A loop lysine stands out on this face of the YjdM homolog protein, beside a cluster of leucines and within reach of the CDR3 of the nanobody (VHH) designed against it. All structures and outcomes here are computed rather than measured, so read any effect on binding as a prediction.

Target sequence: MRLLYVIKKENPMDQMPNCPKCQSEYVYHDSINFVCPDCGNEWDNNEIQESDDDQLIVKDSNGNLLAEGDNVLLIKDLKLKGSSEVLKKGTKFKNIRLVNGDHNVDCGKIMLKSEFLKKA

Starting nanobody: QLQLQESGPGLVKPSETLSLTCTVSGGSVRISFFYWGWIRQPPGKGLEWIGHIDNRGNTNYNPSLENRVTISVDTSKNQFSLKLSSVTAADTAVYYCAREPRENDEDIKIKGGYRGQGTLVTVSS

Here is the predicted structure of the unmutated complex.
Amino acid sequence: MRLLYVIKKENPMDQMPNCPKCQSEYVYHDSINFVCPDCGNEWDNNEIQESDDDQLIVKDSNGNLLAEGDNVLLIKDLKLKGSSEVLKKGTKFKNIRLVNGDHNVDCGKIMLKSEFLKKA
Amino acid sequence: QLQLQESGPGLVKPSETLSLTCTVSGGSVRISFFYWGWIRQPPGKGLEWIGHIDNRGNTNYNPSLENRVTISVDTSKNQFSLKLSSVTAADTAVYYCAREPRENDEDIKIKGGYRGQGTLVTVSS
């Protein structure tokens, strides 16, 4: 009677990254974002939602076309209303989605204007 | 997935303190984009906002309740809590914890909120 079952592993997954802001090793994932408990930074592997565009044209701050799933960088500090915290220039958002509207780049928990972003 | 789970006694005696805890999983109470809030719905009435707390401990309360409400956050347990003192039968309601987006501004739009399933608290002798 054969009792051995070999479970075939998937391709290796990336390890949990360090916080890109403070290099904390205690980063965790909240089902939507990676979260740094030490500095409060949070970043996202954007969930896959319906693409909202064959007809949507979004350009970054340099005039380059953005596409669903691109990675982008913030080109200036943005203040968080009601807080002393700042979303720092150079913050990376991965796996973006494009949406209609003034804030046309969905970065996960937040939506930003493409004029504040550059293709990474 | 983000999950918010209310816990606490379902029965509270008049004049005592109602105490509830919200356990956050799939997310963090340390996130600066959000408020962590409490909402209630008395039987046969609409939803009433109680108050909220941010990741640094700053609170805002419904003015009609503010003299009886304390909201706190425990970042080490990834929880936030409600205390409502001096309860009466009028405080009988379904209580919900919630993740609320902070105020939007022109540059940053924060995606919408999330609410737990709720827990009934009855105030009765």
């Amino acid at each position: 009677m054969r009792l051995l079952y070999v479970i075939k592993k998937e391709n290796p997954m990336d390890q949990m990254p360090n916080c890109p802001k403070c290099q904390s090793e205690y980063v965790y994932h909240d089902s939507i974002n990676f979260v740094c408990p030490d500095c409060g930074n949070e970043w996202d592997n954007n969930e896959i939602q319906e693409s909202d565009d064959d007809q949507l044209i979004v350009k970054d701050s340099n005039g380059n076309l953005l596409a669903e799933g691109d990675n982008v960088l913030l080109i200036k500090d943005l203040k968080l209303k009601g807080s002393s915290e700042v979303l720092k220039k150079g913050t990376k958002f991965k796996n973006i989605r494009l949406v209609n509207g003034d804030h046309n780049v969905d970065c996960g928990k937040i939506m930003l204007k493409s004029e504040f972003l550059k293709k990474a | 997935q983000l999950q918010l789970q209310e816990s606490g006694p379902g029965l509270v005696k008049p004049s005592e303190t109602l105490s509830l805890t919200c356990t956050v999983s799939g997310g963090s109470v340390r996130i600066s984009f959000f408020y962590w809030g409490w909402i209630r719905q008395p039987p046969g009435k609409g939803l009433e906002w109680i108050g909220h707390i941010d990741n640094r401990g700053n609170t805002n309360y419904n003015p009609s309740l503010e003299n009886r409400v304390t909201i706190s956050v425990d970042t080490s347990k990834n929880q936030f809590s409600l205390k409502l003192s001096s309860v009466t039968a009028a405080d009988t309601a379904v209580y919900y914890c919630a993740r609320e987006p902070r105020e939007n501004d022109e540059d940053i739009k924060i995606k919408g909120g999330y609410r737990g399933q709720g827990t009934l608290v009855t105030v009765s002798s």

Numbering runs sequentially along each chain and follows no antibody scheme. The lysine is target K81, and binder E103 and D105 lie against it while binder R102 hydrogen-bonds to the backbone of target G82. Further along CDR3, binder I108 sits among target L78, I110 and L112, and binder K109 and K111 pair backbone to backbone with target M111 and K109. From CDR1, F33 covers target L80, K109 and I110. Target E85 takes polar contacts from binder S32, N55 and R56.

Each variant is made from the best design so far, called the parent, and compared with it. All edits are in the binder.

## Variant 1: D107→A

D107→A in CDR3 ranks about the same as the parent. The aspartate rests against target L78 and F116, and alanine keeps those contacts. The pose shifts, and binder D105 gains a backbone hydrogen bond to target H103. The carboxylate seems to add little beside these nonpolar residues, but removing it brings no clear gain, so the starting design remains the parent.

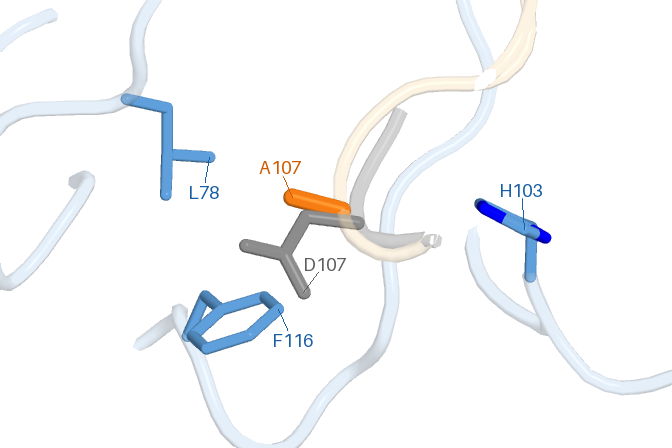
D107→A near target L78, H103 and F116, with the old binder laid onto the new pose, the old side chain in gray, the new one in orange and target residues in blue. Only one of the repeated predictions is pictured each time, with dashes for its possible hydrogen bonds; only those that persist from model to model count as bonds in the text.

## Variant 2: R56→L

In CDR2, R56→L is computed to be roughly neutral. Arginine forms a salt bridge with target E85, whereas leucine only lies against that residue. In the shifted pose, binder F33 also reaches target L87. Either the salt bridge is worth little, as is common for ion pairs on a protein surface, or the new packing offsets its loss. R56 stays.

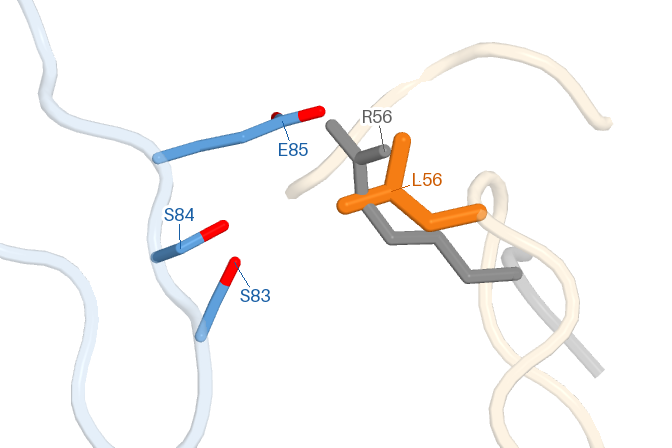
R56→L beside target S83, S84 and E85.

## Variant 3: D105→T

D105→T in CDR3 ranks far better and becomes the parent. Both side chains lie against target K81, so the visible differences are elsewhere. As the pose adjusts, binder R102 gains a hydrogen bond to the K81 backbone, and binder F33 and I108 reach target L87. Binder S32 loses its hydrogen bond to target E85.

An aspartate next to a lysine looks attractive, but this one forms no salt bridge with it. Threonine is neutral and beta-branched, and it plausibly lets CDR3 settle more closely against the target's loop and leucines.

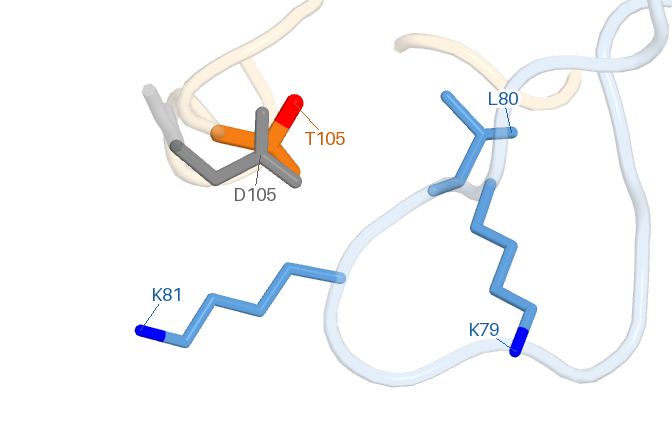
D105→T with target K79, L80 and K81, the old binder superimposed on the new pose.

## Variant 4: R102→S

The CDR3 edit R102→S is computed to be strongly unfavorable. In the parent, the arginine hydrogen-bonds to the backbone of target K81 and G82. With serine, the complex cannot be modeled reliably, so there are no new contacts to interpret. A long side chain tipped with hydrogen-bond donors suits a loop's backbone carbonyls, and serine is probably too short to do that job. The parent keeps R102.

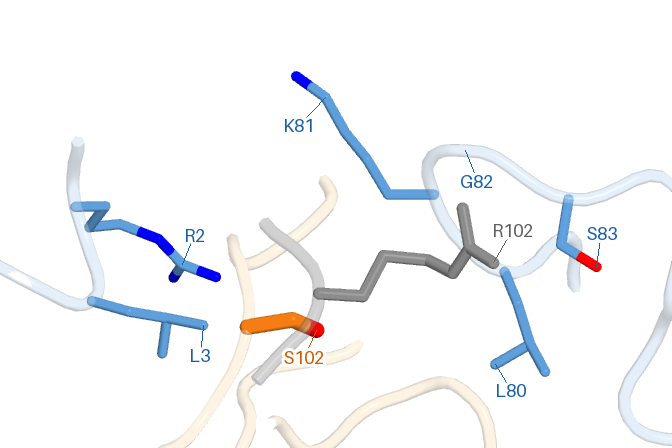
R102→S with target L80 through S83, along with R2 and L3.

## Variant 5: E103→I

One position along, E103→I ranks far worse and is dropped. Glutamate lies against target K81, while the isoleucine variant yields no trustworthy placement of the binder. A negative charge near the lysine may help even without a salt bridge, or a beta-branched residue here may distort CDR3. This result cannot separate those explanations.

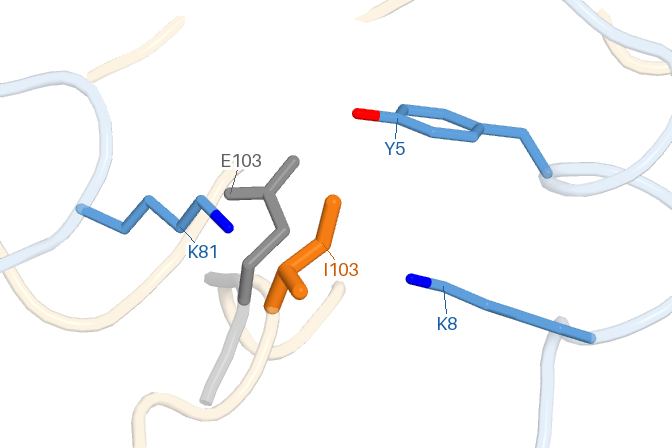
E103→I laid onto the earlier design's pose, with target Y5, K8 and K81.

## Variant 6: I31→T + G112→F

Changing CDR1 and CDR3 together with I31→T + G112→F is computed to be highly unfavorable. Binder I31 leans on target K109, and threonine holds no lasting contact in its place. Binder G112 has no stable partner, whereas phenylalanine reaches target H29. In the altered pose, binder K111 also gains packing against target D106.

Added contacts therefore do not guarantee a better design. The cost could come from lost packing at 31, added bulk at 112 or both, and neither edit is kept.

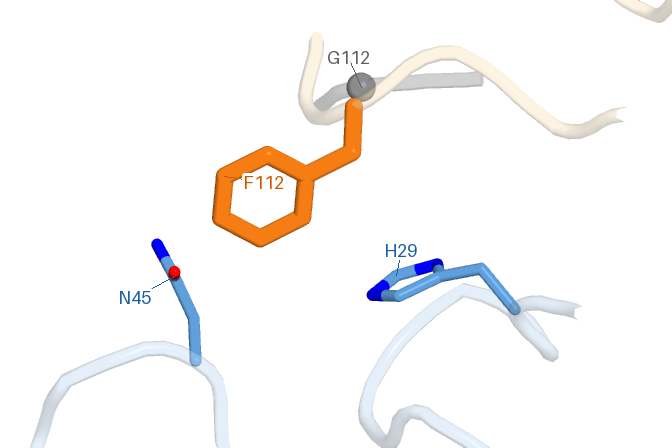
G112→F near target H29 and N45, with the old binder overlaid on the new pose.

## Variant 7: F33→R

With F33→R in CDR1, the design ranks far worse. The parent's phenylalanine spans target L80, L87, K109 and I110, while the arginine variant has no dependable pose. The likely problem is that a flexible, positively charged side chain replaces a ring on a mostly hydrophobic surface, right beside a target lysine. F33 is retained.

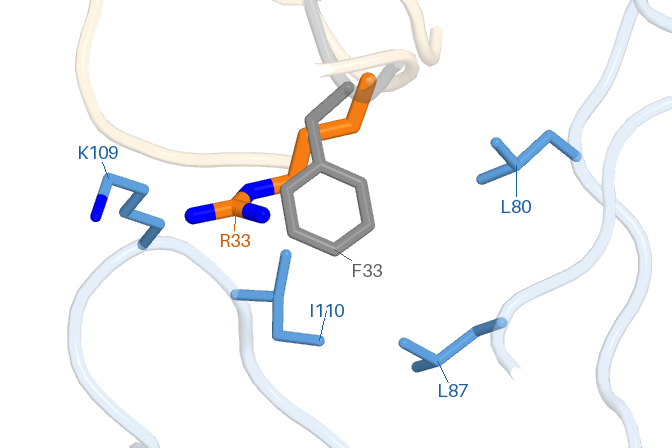
F33→R placed on the earlier design's pose, among target L80, L87, K109 and I110.

## Variant 8: I31→D + E106→S

I31→D + E106→S is computed to be favorable, and both edits carry forward. At binder position 31, packing against target K109 gives way to a salt bridge with it. In CDR3, E106 has backbone hydrogen bonds to target H103 and K113, plus a salt bridge to K113. Serine keeps only the bond to H103 in the shifted pose.

The design thus trades an ion pair in CDR3 for one in CDR1. The new pairing is a reasonable explanation for the gain, but the edits arrive together, so neither can take the credit alone.

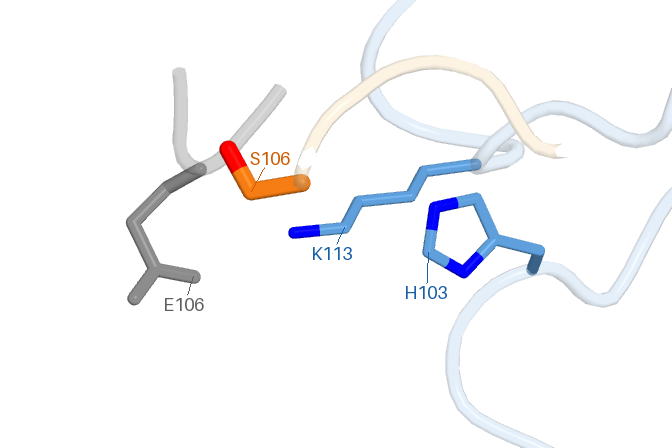
E106→S next to target H103 and K113.

## Variant 9: R102→I + G112→T

The CDR3 pair R102→I + G112→T ranks far worse than the new parent and is set aside. Isoleucine rests on target L80 but cannot supply arginine's hydrogen bonds to the backbone of target K81 and G82. Threonine at 112 only grazes target F34, and binder D31 adds packing against target K109 as the pose moves. Losing the arginine fits the result for R102→S, although replacing the glycine may also contribute.

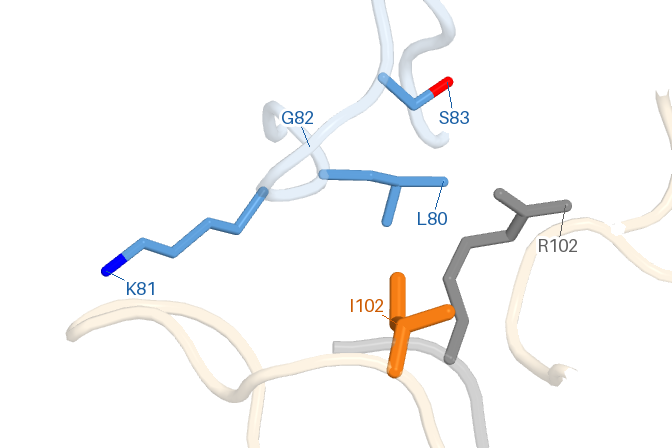
R102→I alongside target L80, K81, G82 and S83.

## Variant 10: E103→I

E103→I, now in the parent carrying D31 and S106, is again computed to be strongly unfavorable. This time there is a pose to inspect. Isoleucine still lies against target K81, but the binder shifts and its R102 loses the hydrogen bond to the K81 backbone. That suggests position 103 matters partly through how it positions its neighbor. E103 stays.

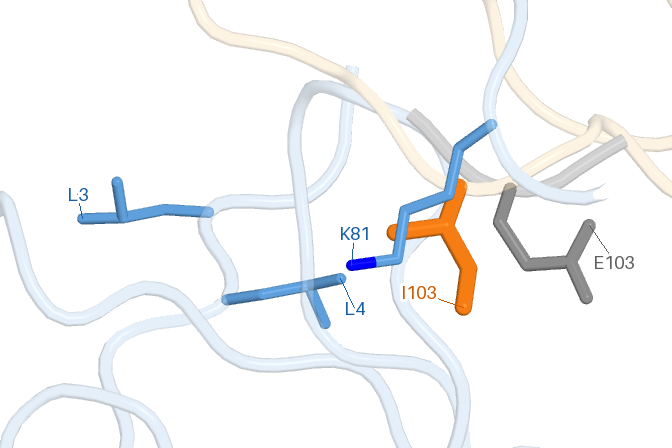
E103→I with target L3, L4 and K81.

## Variant 11: G112→R

On its own, G112→R ranks worse. Neither glycine nor arginine holds a persistent target contact, and the gain in the shifted pose, binder D31 packing against target K109, does not explain the decline. Glycine may allow a backbone shape at the end of CDR3 that other residues strain. That would also fit the paired variants with phenylalanine or threonine here. The parent is unchanged.

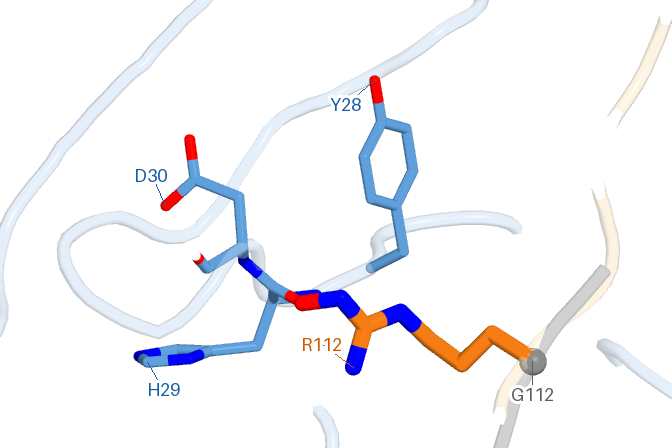
G112→R with target Y28, H29 and D30, the old binder laid onto the new pose.

## Variant 12: D31→Y

D31→Y is computed to be unfavorable by a wide margin, so D31 remains. The salt bridge to target K109 disappears, and tyrosine finds no stable partner. The pose also moves, separating binder F33 from target K109 and removing binder K111's packing against target G108. This supports a role for the acid at 31, although tyrosine's bulk could be part of the penalty.

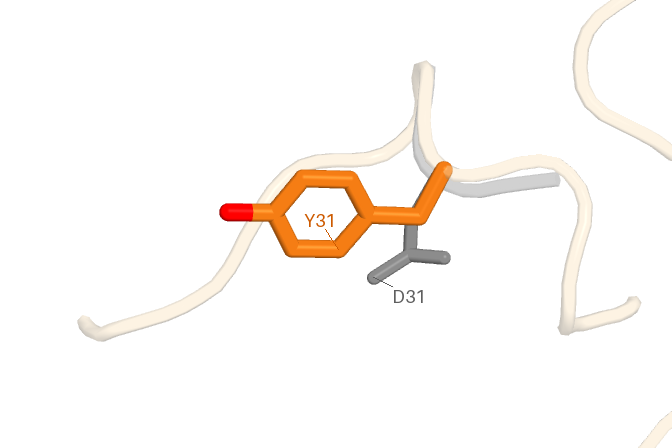
D31→Y with the old binder superimposed on the new pose and no target residue close enough to be drawn.

## Variant 13: N104→Y

Back in CDR3, N104→Y ranks far worse and is not kept. Asparagine and tyrosine both merely brush target K81, so direct contact says little. As with E103→I, however, the pose changes and binder R102 loses its hydrogen bond to the K81 backbone. Asparagine readily adopts turn conformations, and it may support a loop shape that a large aromatic residue disturbs.

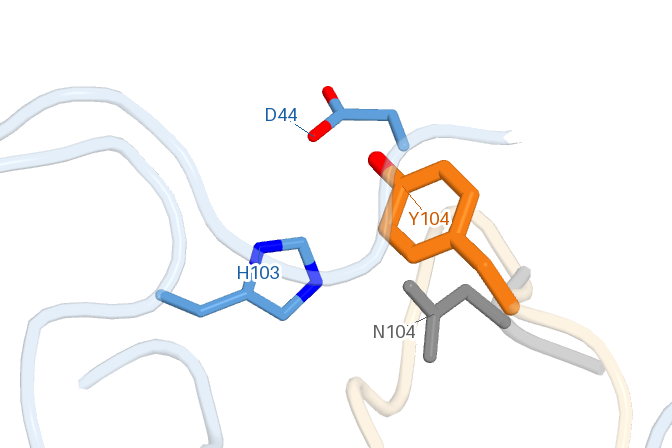
N104→Y near target D44 and H103, with the old binder overlaid on the new pose.

## Variant 14: E103→D

E103→D leaves the ranking essentially unchanged. Aspartate lies against target K81 as glutamate does, and the other contacts survive a shift in pose. Set beside the isoleucine results, this suggests that charge or polarity matters more here than side-chain length. With no clear gain, the parent keeps E103.

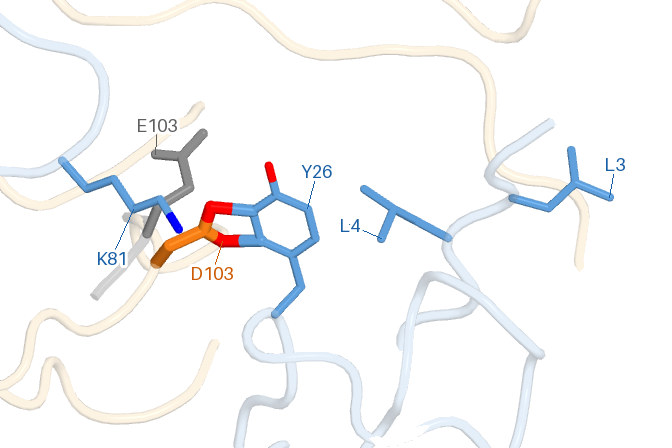
E103→D with target L3, L4, Y26 and K81.

## Variant 15: S32→M

S32→M in CDR1 ranks better and is carried forward. Serine only skims target L80 and E85, whereas methionine settles against both and extends to target V86 and L87. Its long, flexible, nonpolar side chain appears to fill space along the leucine cluster. The shift costs binder F33 its contact with target K109 and binder R102 its hydrogen bond to target G82, but the bond to the K81 backbone remains. The added packing presumably outweighs those losses.

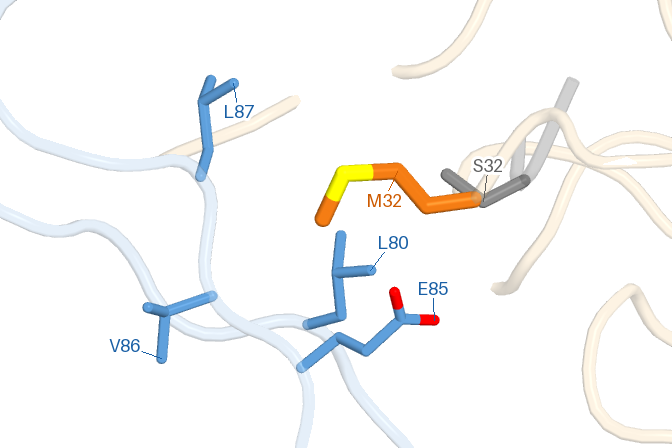
S32→M against target L80, E85, V86 and L87.

## The resulting design

The best design overall carries I31→D + S32→M + D105→T + E106→S. It ranks far better than the start, and its interface is predicted with confidence.

Final sequence: QLQLQESGPGLVKPSETLSLTCTVSGGSVRDMFFYWGWIRQPPGKGLEWIGHIDNRGNTNYNPSLENRVTISVDTSKNQFSLKLSSVTAADTAVYYCAREPRENTSDIKIKGGYRGQGTLVTVSS

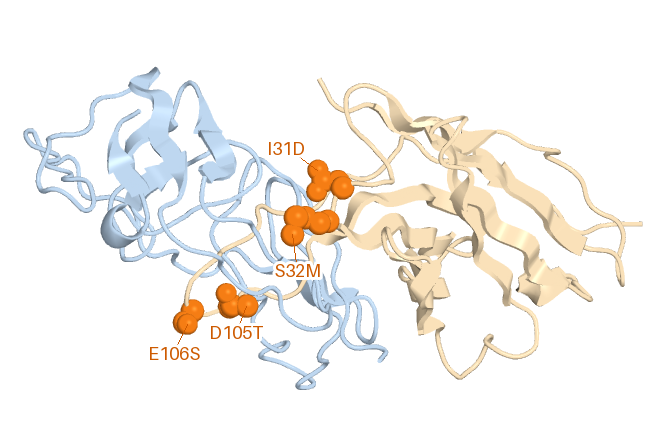
The whole final complex, with the target in pale blue, the binder in pale orange and side chains that differ from the start as orange spheres.

## What this target wants from a binder

The predictions favor nonpolar coverage of target L78, L80, L87, I110 and L112, supplied by an aromatic ring at binder 33, a long hydrophobic side chain at 32 and isoleucine at 108. Next to that patch, binder residues 109 to 111 run along the target chain and pair with its backbone. That stretch and I108 are never edited, so their role rests on the modeled contacts alone.

Around target K81, the favored binder residues are an arginine at 102 to reach the backbone, an acid of either length at 103, asparagine over tyrosine at 104 and threonine over aspartate at 105. Opposite target K109, the predictions favor aspartate at binder 31, seen here together with serine at 106. Binder positions 56 and 107 look more tolerant, on the evidence of one edit each.

The changes to avoid are a positive charge at binder 33, loss of the arginine at 102, isoleucine at 103 and a bulky aromatic residue at 31 or 104. The predictions also favor keeping glycine at binder 112, even though it has no lasting contact with the target.